Nanobody designs against a Flavobacteriaceae thioredoxin domain-containing protein

Target sequence: MKLKRKYIFILLLLPLVFSSCKSSQQTIVKATEEIPYFTFYRLDHHRFVKDDFDTERIKFILYFNSECDHCQKQARWLKKEMRENPTAFKDLEMIFISFEEMSMIASFRDKYQFNQSNITFLQDSRLTFADKFGVGSFPSILIYSKDSKLIKKFEGETKVEEILPFIK

Starting nanobody, numbered sequentially along the chain: QVQLVESGGGLVQPGRSLRLSCAASGYTLSGKVLAWYRQAPGKQRELVASISSTGRTIYADSVKGRFTISRDNGKNTVYLQMNSLKPEDTAVYYCNVIGDKYWGQGTQVTVSS

This is the structural model for those sequences.
């Protein structure tokens, strides 16, 4: 009976290289693995909370500002793909959220004709989305599984073909 | 060349005030949505305040009533007046045009007794 304790010690010692506190040490604040608790508001002023999500659908969340050029581009790309490939989007629960006044959010919806019944527009009136969901850019897109686990986060305008693999 | 330069940070005691400035060069702030973010060590950068192209403001709950964002388009500058400072306001503060990829070095605010 031979134990290879010598190899175990060697393997345990090697990972402790101080690669250190330099630029490679950007502390990555993880987006939560699960949808956090939140309170947002529908355009009819009713509250929307985590328990309002449909447990049978993948969640597609767009964080936007209607005056942001990159958000407008993201909207145009999404509209184009939804028209050309509607099957890819029909089974999603889509949430479009902004901290803007509800009239601005409604104008964005109407400008890009986001009229599908599976799209909900929300207001983040307390400016909590970025911190709770762990994003710092406009636009941002977050994809959550049916059981509310994070699949993917995109920060900055993203071509829709890069998103499609994560919403199947 | 686009630059954003934040200034006005420092070490202050709780209850004191600071005024941050952010000057832009290489592009024009007028017509854009401007924001202040802050980042404490080991935390995600959080949106603290924003001012729209028409002057409408919004604040995070943690700073509402204490902080005021303003803009001076003629000076190509955005400001953050910070009153009644608390230790939890300690962070590096950054200005940014919402949706834009350019960030400055930030300015350190430390609130400590």
């Amino acid at each position: 009976m031979k134990l290879k304790r010598k190899y175990i010690f060697i393997l345990l010692l090697l990972p402790l290289v101080f690669s250190s506190c330099k630029s490679s040490q950007q502390t990555i604040v993880k987006a939560t693995e699960e949808i956090p608790y939140f309170t947002f508001y529908r355009l009819d002023h009713h509250r929307f909370v985590k328990d309002d999500f449909d447990t049978e659908r993948i969640k597609f969340i767009l964080y936007f500002n209607s005056e942001c050029d990159h958000c407008q581009k993201q909207a145009r790309w999404l509209k184009k793909e939804m028209r050309e490939n509607p099957t890819a989007f029909k089974d999603l629960e889509m949430i479009f959220i902004s901290f803007e006044e509800m009239s601005m959010i409604a104008s964005f919806r109407d400008k890009y004709q986001f009229n599908q019944s599976n799209i909900t527009f929300l207001q983040d009136s307390r400016l909590t989305f970025a911190d709770k969901f762990g994003v710092g850019s406009f636009p941002s897109i977050l994809i959550y599984s049916k059981d509310s686990k994070l699949i993917k986060k995109f920060e900055g305008e993203t071509k829709v073909e890069e998103i499609l693999p994560f919403i199947k | 060349q686009v630059q954003l330069v934040e200034s006005g940070g420092g070490l202050v005691q709780p209850g004191r005030s600071l005024r941050l400035s952010c000057a832009a060069s290489g592009y024009t702030l007028s017509g854009k949505v401007l924001a202040w973010y802050r980042q404490a060590p080991g935390k995600q950068r959080e949106l603290v305040a924003s001012i729209s192209s028409t002057g409408r403001t919004i604040y995070a709950d943690s700073v509402k009533g204490r902080f005021t964002i303003s803009r001076d388009n003629g000076k190509n500058t955005v400001y953050l007046q910070m009153n009644s400072l608390k230790p939890e306001d300690t962070a590096v503060y950054y200005c940014n045009v919402i949706g834009d990829k350019y960030w400055g070095q930030g300015t350190q605010v430390t609130v400590s007794s």

Every structure and effect on binding described here was computed, not measured in an experiment.

Design 1. The starting nanobody, the first reference, received R56Y in CDR2 and I98L in CDR3. R56 had formed a salt bridge with target E101, and I98 had rested against target N65 and F138. Predicted affinity fell sharply, and no reliable pose emerged. Tyrosine removed the positive charge and leucine moved a side-chain branch, so either could have been responsible.

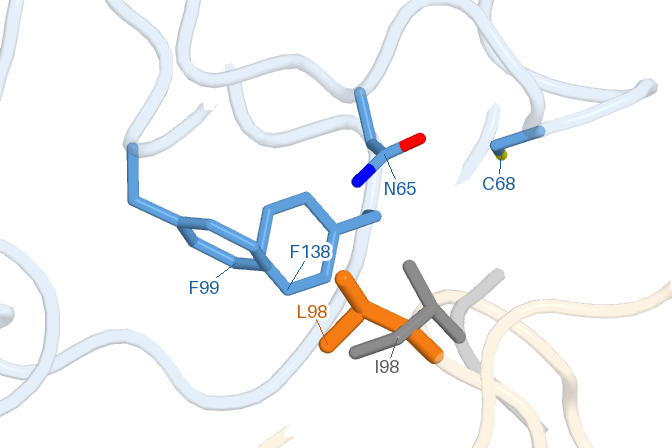
I98L overlaid on the reference pose near target N65, C68, F99 and F138, with the old side chain gray, the new one orange and target residues blue. In every panel, a dashed line is a polar contact in that particular model; only those that persist from model to model count as bonds in the text.

Design 2. S53H replaced a CDR2 serine that hydrogen-bonded to E67 in a target loop. The modelled interface deteriorated. Histidine kept a hydrogen bond to E67, but binder R56 left target E101 and paired with E67 instead. The larger ring may have cost affinity by disturbing that neighboring contact.

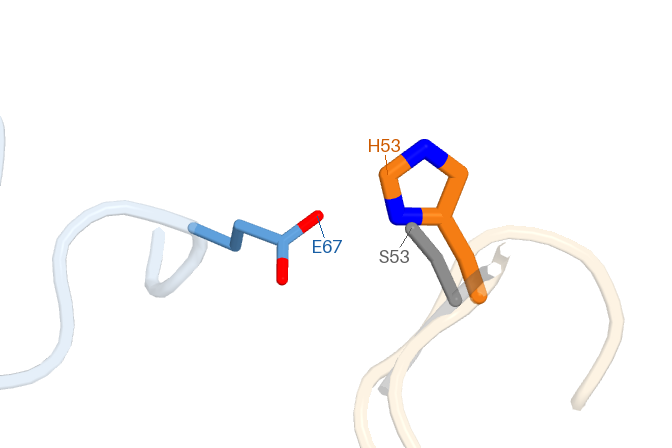
S53H beside target E67.

Design 3. S50Q and S53E changed two CDR2 serines, which had contacted target F99 and E67, respectively. The pair was predicted to destabilize the complex severely, leaving its geometry uncertain. Glutamate could have repelled E67, and glutamine could have crowded F99, but their effects were not separated.

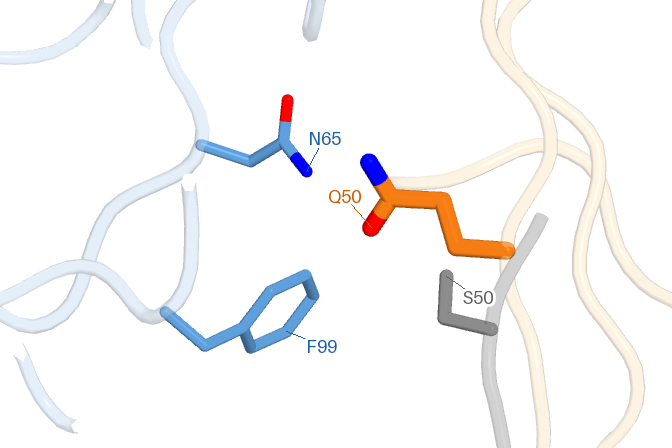
S50Q near target N65 and F99.

Design 4. V33S in CDR1 was combined with G99V in CDR3. V33 had leaned on target E67, while G99 had only grazed target C68, H70 and F138. The design scored far below the reference and could not be placed reliably. Lost nonpolar contact at 33 and added bulk at 99 were both plausible causes.

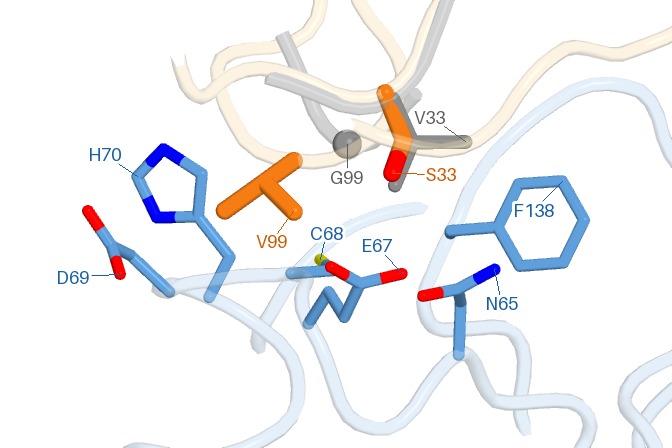
V33S and G99V overlaid on the reference pose near target N65, E67, C68, D69, H70 and F138.

Design 5. G99E alone replaced the glycine at the edge of target C68, H70 and F138. Predicted affinity dropped steeply, with no dependable binding mode. Sparse contacts evidently did not make this position free to change. The site may have lacked room for a charged side chain, or CDR3 may have needed a backbone conformation that glycine adopts most easily.

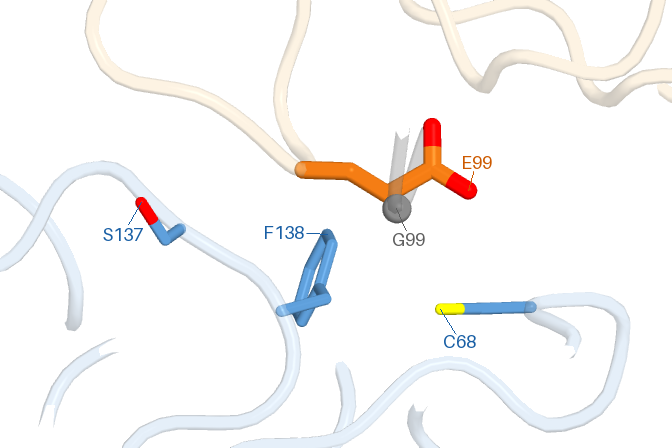
G99E near target C68, S137 and F138.

Design 6. S53R and I98W replaced the serine bonded to target E67 and the isoleucine lying against target N65 and F138. This was expected to be a much weaker binder, and its pose was unresolved. Arginine can pair with an acid and tryptophan with an aromatic ring, but either may have been too large here.

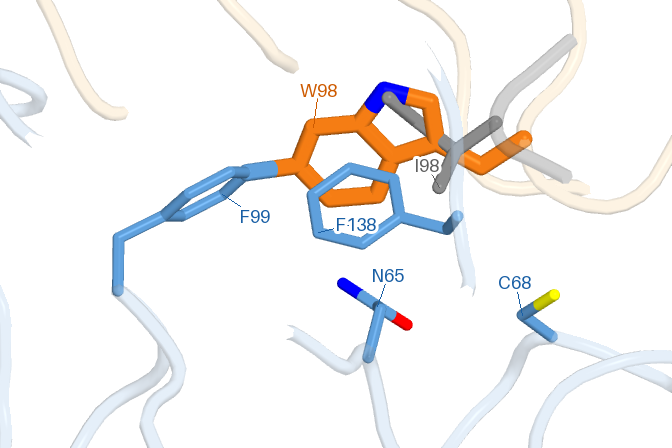
I98W near target N65, C68, F99 and F138.

Design 7. D100E lengthened a CDR3 side chain that had made no consistent contact with the target. Predicted affinity rose, and this design became the reference. E100 just reached H70 in a target helix, and framework E46 no longer sat near the like-charged target D131. Relieved repulsion may have helped, but that pairing had also vanished in design 2, so the contacts did not fully explain the gain.

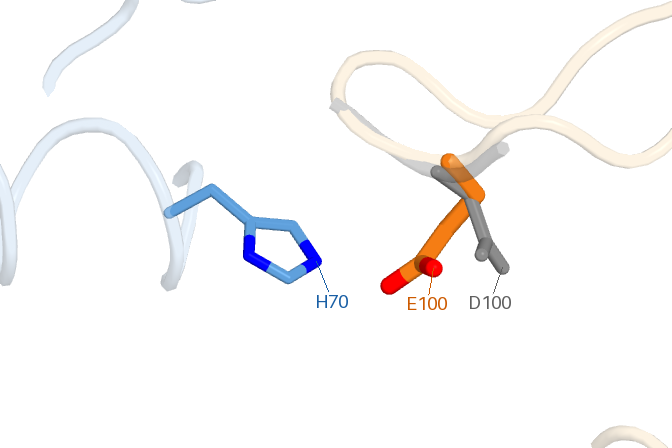
D100E beside target H70.

Design 8. V33L and S53G altered two residues touching target E67, one through packing and the other through a hydrogen bond. The modelled interface deteriorated badly, and no trustworthy pose remained. Leucine may have overfilled the space beside E67, while glycine removed the bonding hydroxyl, and neither could be blamed individually.

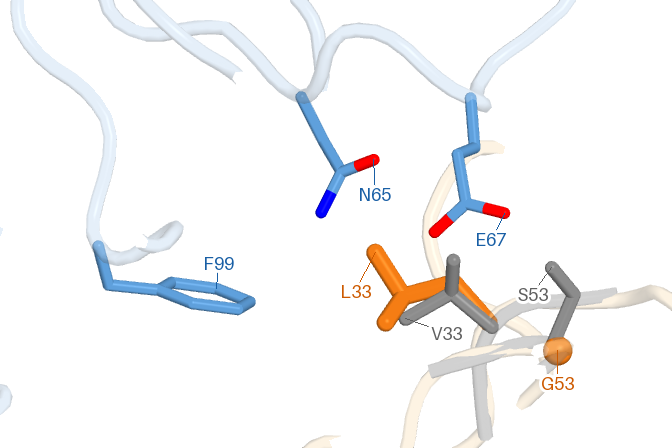
V33L and S53G overlaid on the reference pose near target N65, E67 and F99.

Design 9. R56K exchanged the arginine paired with target E101 for the other strongly basic residue. Predicted affinity was essentially unchanged, and the reference stayed. The pose shifted, with lysine both packing against E101 and preserving the salt bridge. A positive charge on a flexible chain appeared to be sufficient.

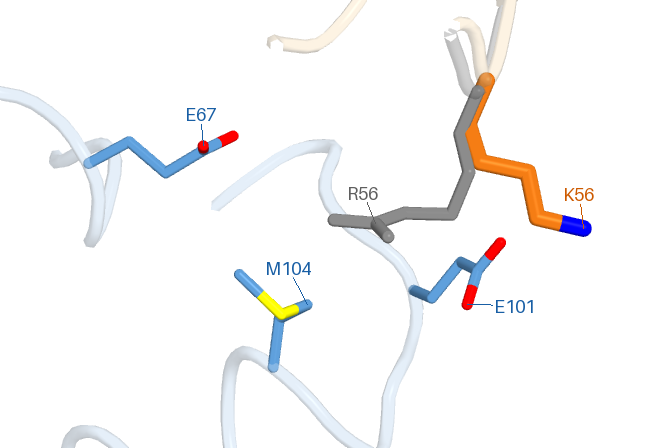
R56K near target E67, E101 and M104.

Design 10. I58T in CDR2 accompanied G99N in CDR3. I58 had nestled against target F99, S125 and L127, and G99 had skirted target C68, H70 and F138. The design scored well below the reference and yielded no credible pose. Threonine brought a hydroxyl to a largely nonpolar patch, although losing the glycine might have been enough, as design 5 suggested.

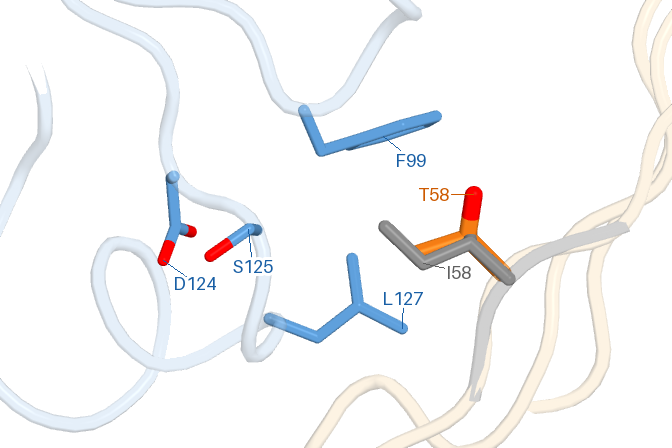
I58T overlaid on the reference pose near target F99, D124, S125 and L127.

Design 11. V33A shortened the side chain against target E67, and R56K again replaced the partner of target E101. Together they were predicted to stabilize the complex, and both entered the reference. In a shifted pose, A33 still touched E67 and K56 packed against E101 with the salt bridge intact. Binder S52 now met target M104, and S53 gained a backbone hydrogen bond to E67, although binder E100 came near the like-charged target D69. Since R56K alone had been neutral, alanine probably made the difference, at least alongside lysine, perhaps by letting CDR2 settle closer.

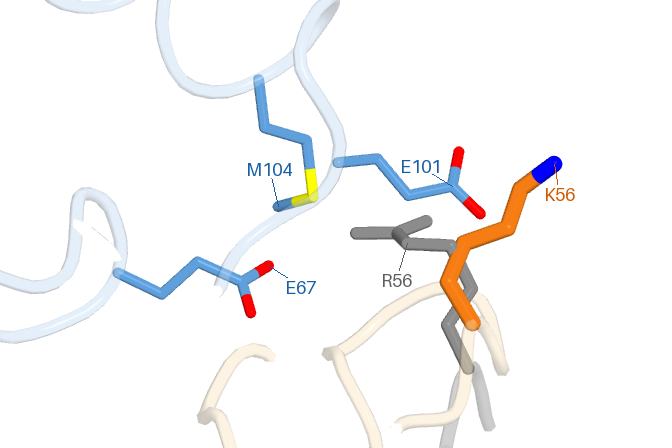
R56K, one of the two replacements, near target E67, E101 and M104.

Design 12. S52R and Y59F were both in CDR2, where S52 had lain against M104 in a target helix and Y59 had brushed target L127. Predicted affinity fell a long way. R52 contacted target E67 and M104 and formed a salt bridge with E101, while F59 remained marginal and I58 lost its contact with target S125. The new salt bridge did not rescue the design, possibly because the bulky arginine displaced CDR2, though Y59F could not be excluded.

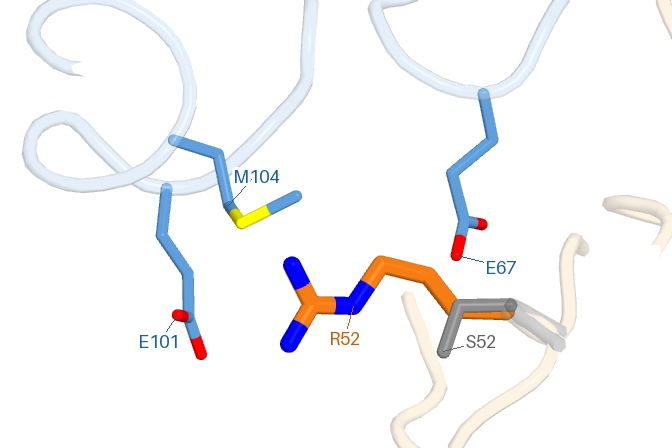
S52R near target E67, E101 and M104, with the previous binder overlaid on the new pose.

Design 13. A33N and G99M enlarged the alanine against target E67 and the glycine bordering target C68, H70 and F138. A far weaker binder was predicted, without a well-defined pose. Crowding at either site was plausible, and every replacement of G99, whether charged, polar or nonpolar, had come with a similar loss.

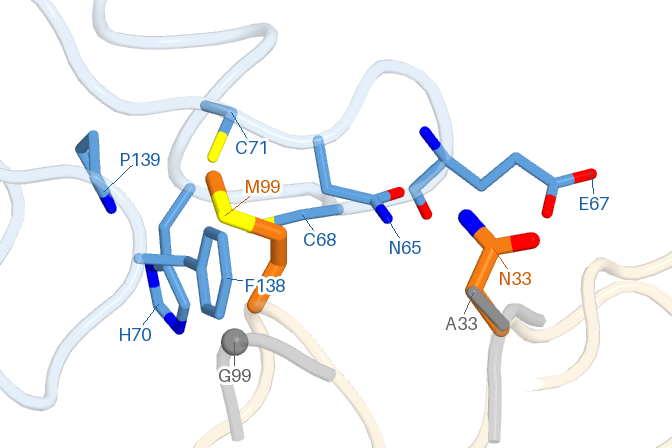
A33N and G99M overlaid on the reference pose near target N65, E67, C68, H70, C71, F138 and P139.

Design 14. Y59R replaced the tyrosine that lightly touched target L127. The design scored level with the reference and was not carried forward. Arginine made equally slight contact, suggesting a peripheral, tolerant position and making S52R the likelier cause of the loss in design 12.

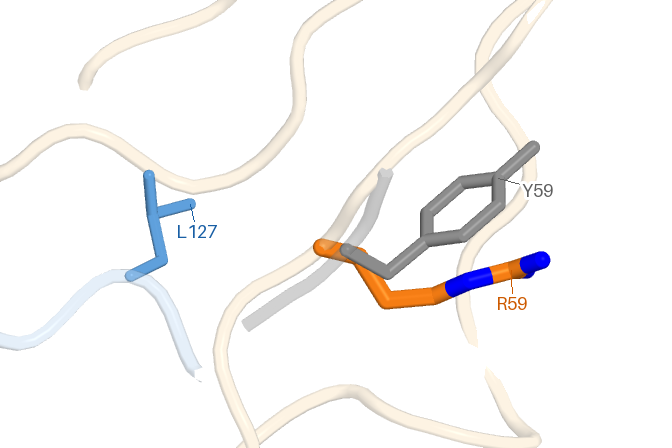
Y59R beside target L127.

Design 15. K32N in CDR1 was paired with S52K in CDR2. K32 had formed a salt bridge with target D69, and S52 had contacted target M104. The modelled interface deteriorated greatly, and the nanobody had no convincing placement. Removing the charge opposite D69 could have explained this, as could putting another long, basic side chain at 52.

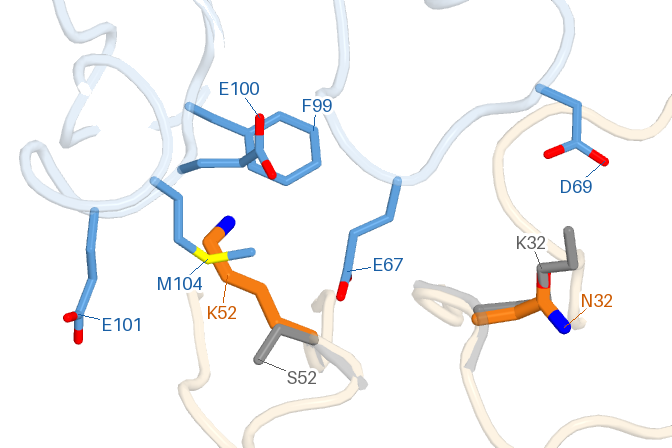
K32N and S52K overlaid on the reference pose near target E67, D69, F99, E100, E101 and M104.

Design 16. K56R restored arginine opposite target E101, and I58V trimmed the side chain touching target F99, S125 and L127. Predicted affinity held steady, so the reference was retained. R56 kept the E101 contacts and added a hydrogen bond to target S103. V58 held F99 and L127 but lost S125, while binder I98 gained contact with F99. Both conservative replacements seemed tolerated, although opposing effects could have cancelled.

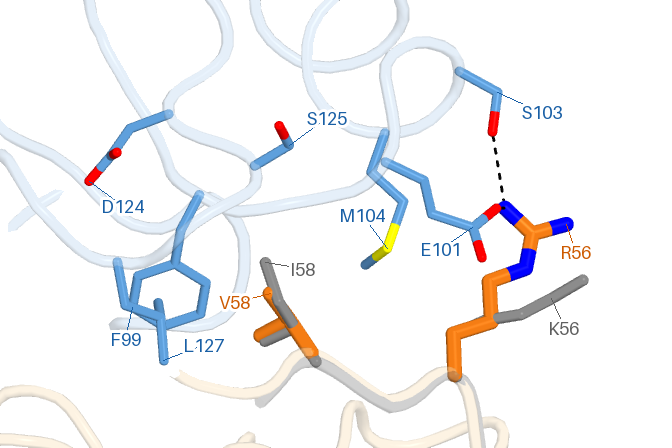
K56R and I58V near target F99, E101, S103, M104, D124, S125 and L127.

Design 11 was the best overall, carrying V33A, R56K and D100E. It was expected to bind far more strongly than the starting nanobody, and its interface was modelled with confidence.

Final sequence: QVQLVESGGGLVQPGRSLRLSCAASGYTLSGKALAWYRQAPGKQRELVASISSTGKTIYADSVKGRFTISRDNGKNTVYLQMNSLKPEDTAVYYCNVIGEKYWGQGTQVTVSS

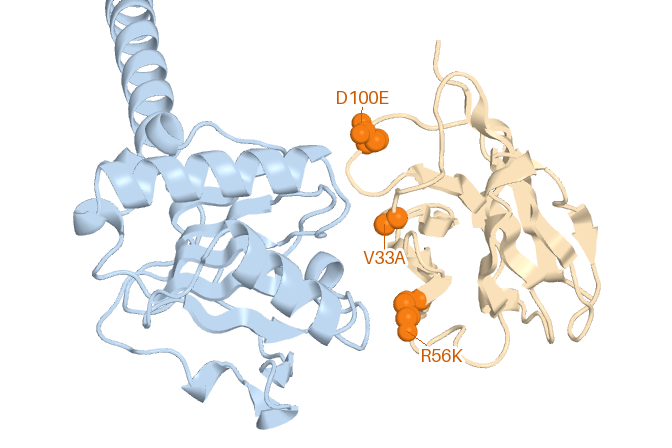
The final complex, with the target pale blue, the binder pale orange and side chains differing from the start as orange spheres.

The predictions favored a binder that met the target's acidic residues with well-placed partners: lysine or arginine at 56 for E101, serine at 53 for E67, and K32 for D69. Binder L47, S50 and an aliphatic residue at 58, either isoleucine or valine, covered target F99, with 47 and 58 also reaching L127. Binder I98 lay against target N65 and F138, and D61 paired with target R126. Of these positions, 47 and 61 were never varied, and 32, 50, 58 and 98 changed only in pairs, so their individual importance remained an inference.

Elsewhere, the predictions favored small binder residues, namely alanine at 33, serine at 52 and glycine at 99. Glutamate was preferred to aspartate at 100, despite ending up near target D69, and position 59 accepted arginine. The changes to avoid appeared to be any side chain at 99, extra bulk at 52 or 53 even when it offered a complementary charge, and probably the removal of the positive charges at 32 and 56.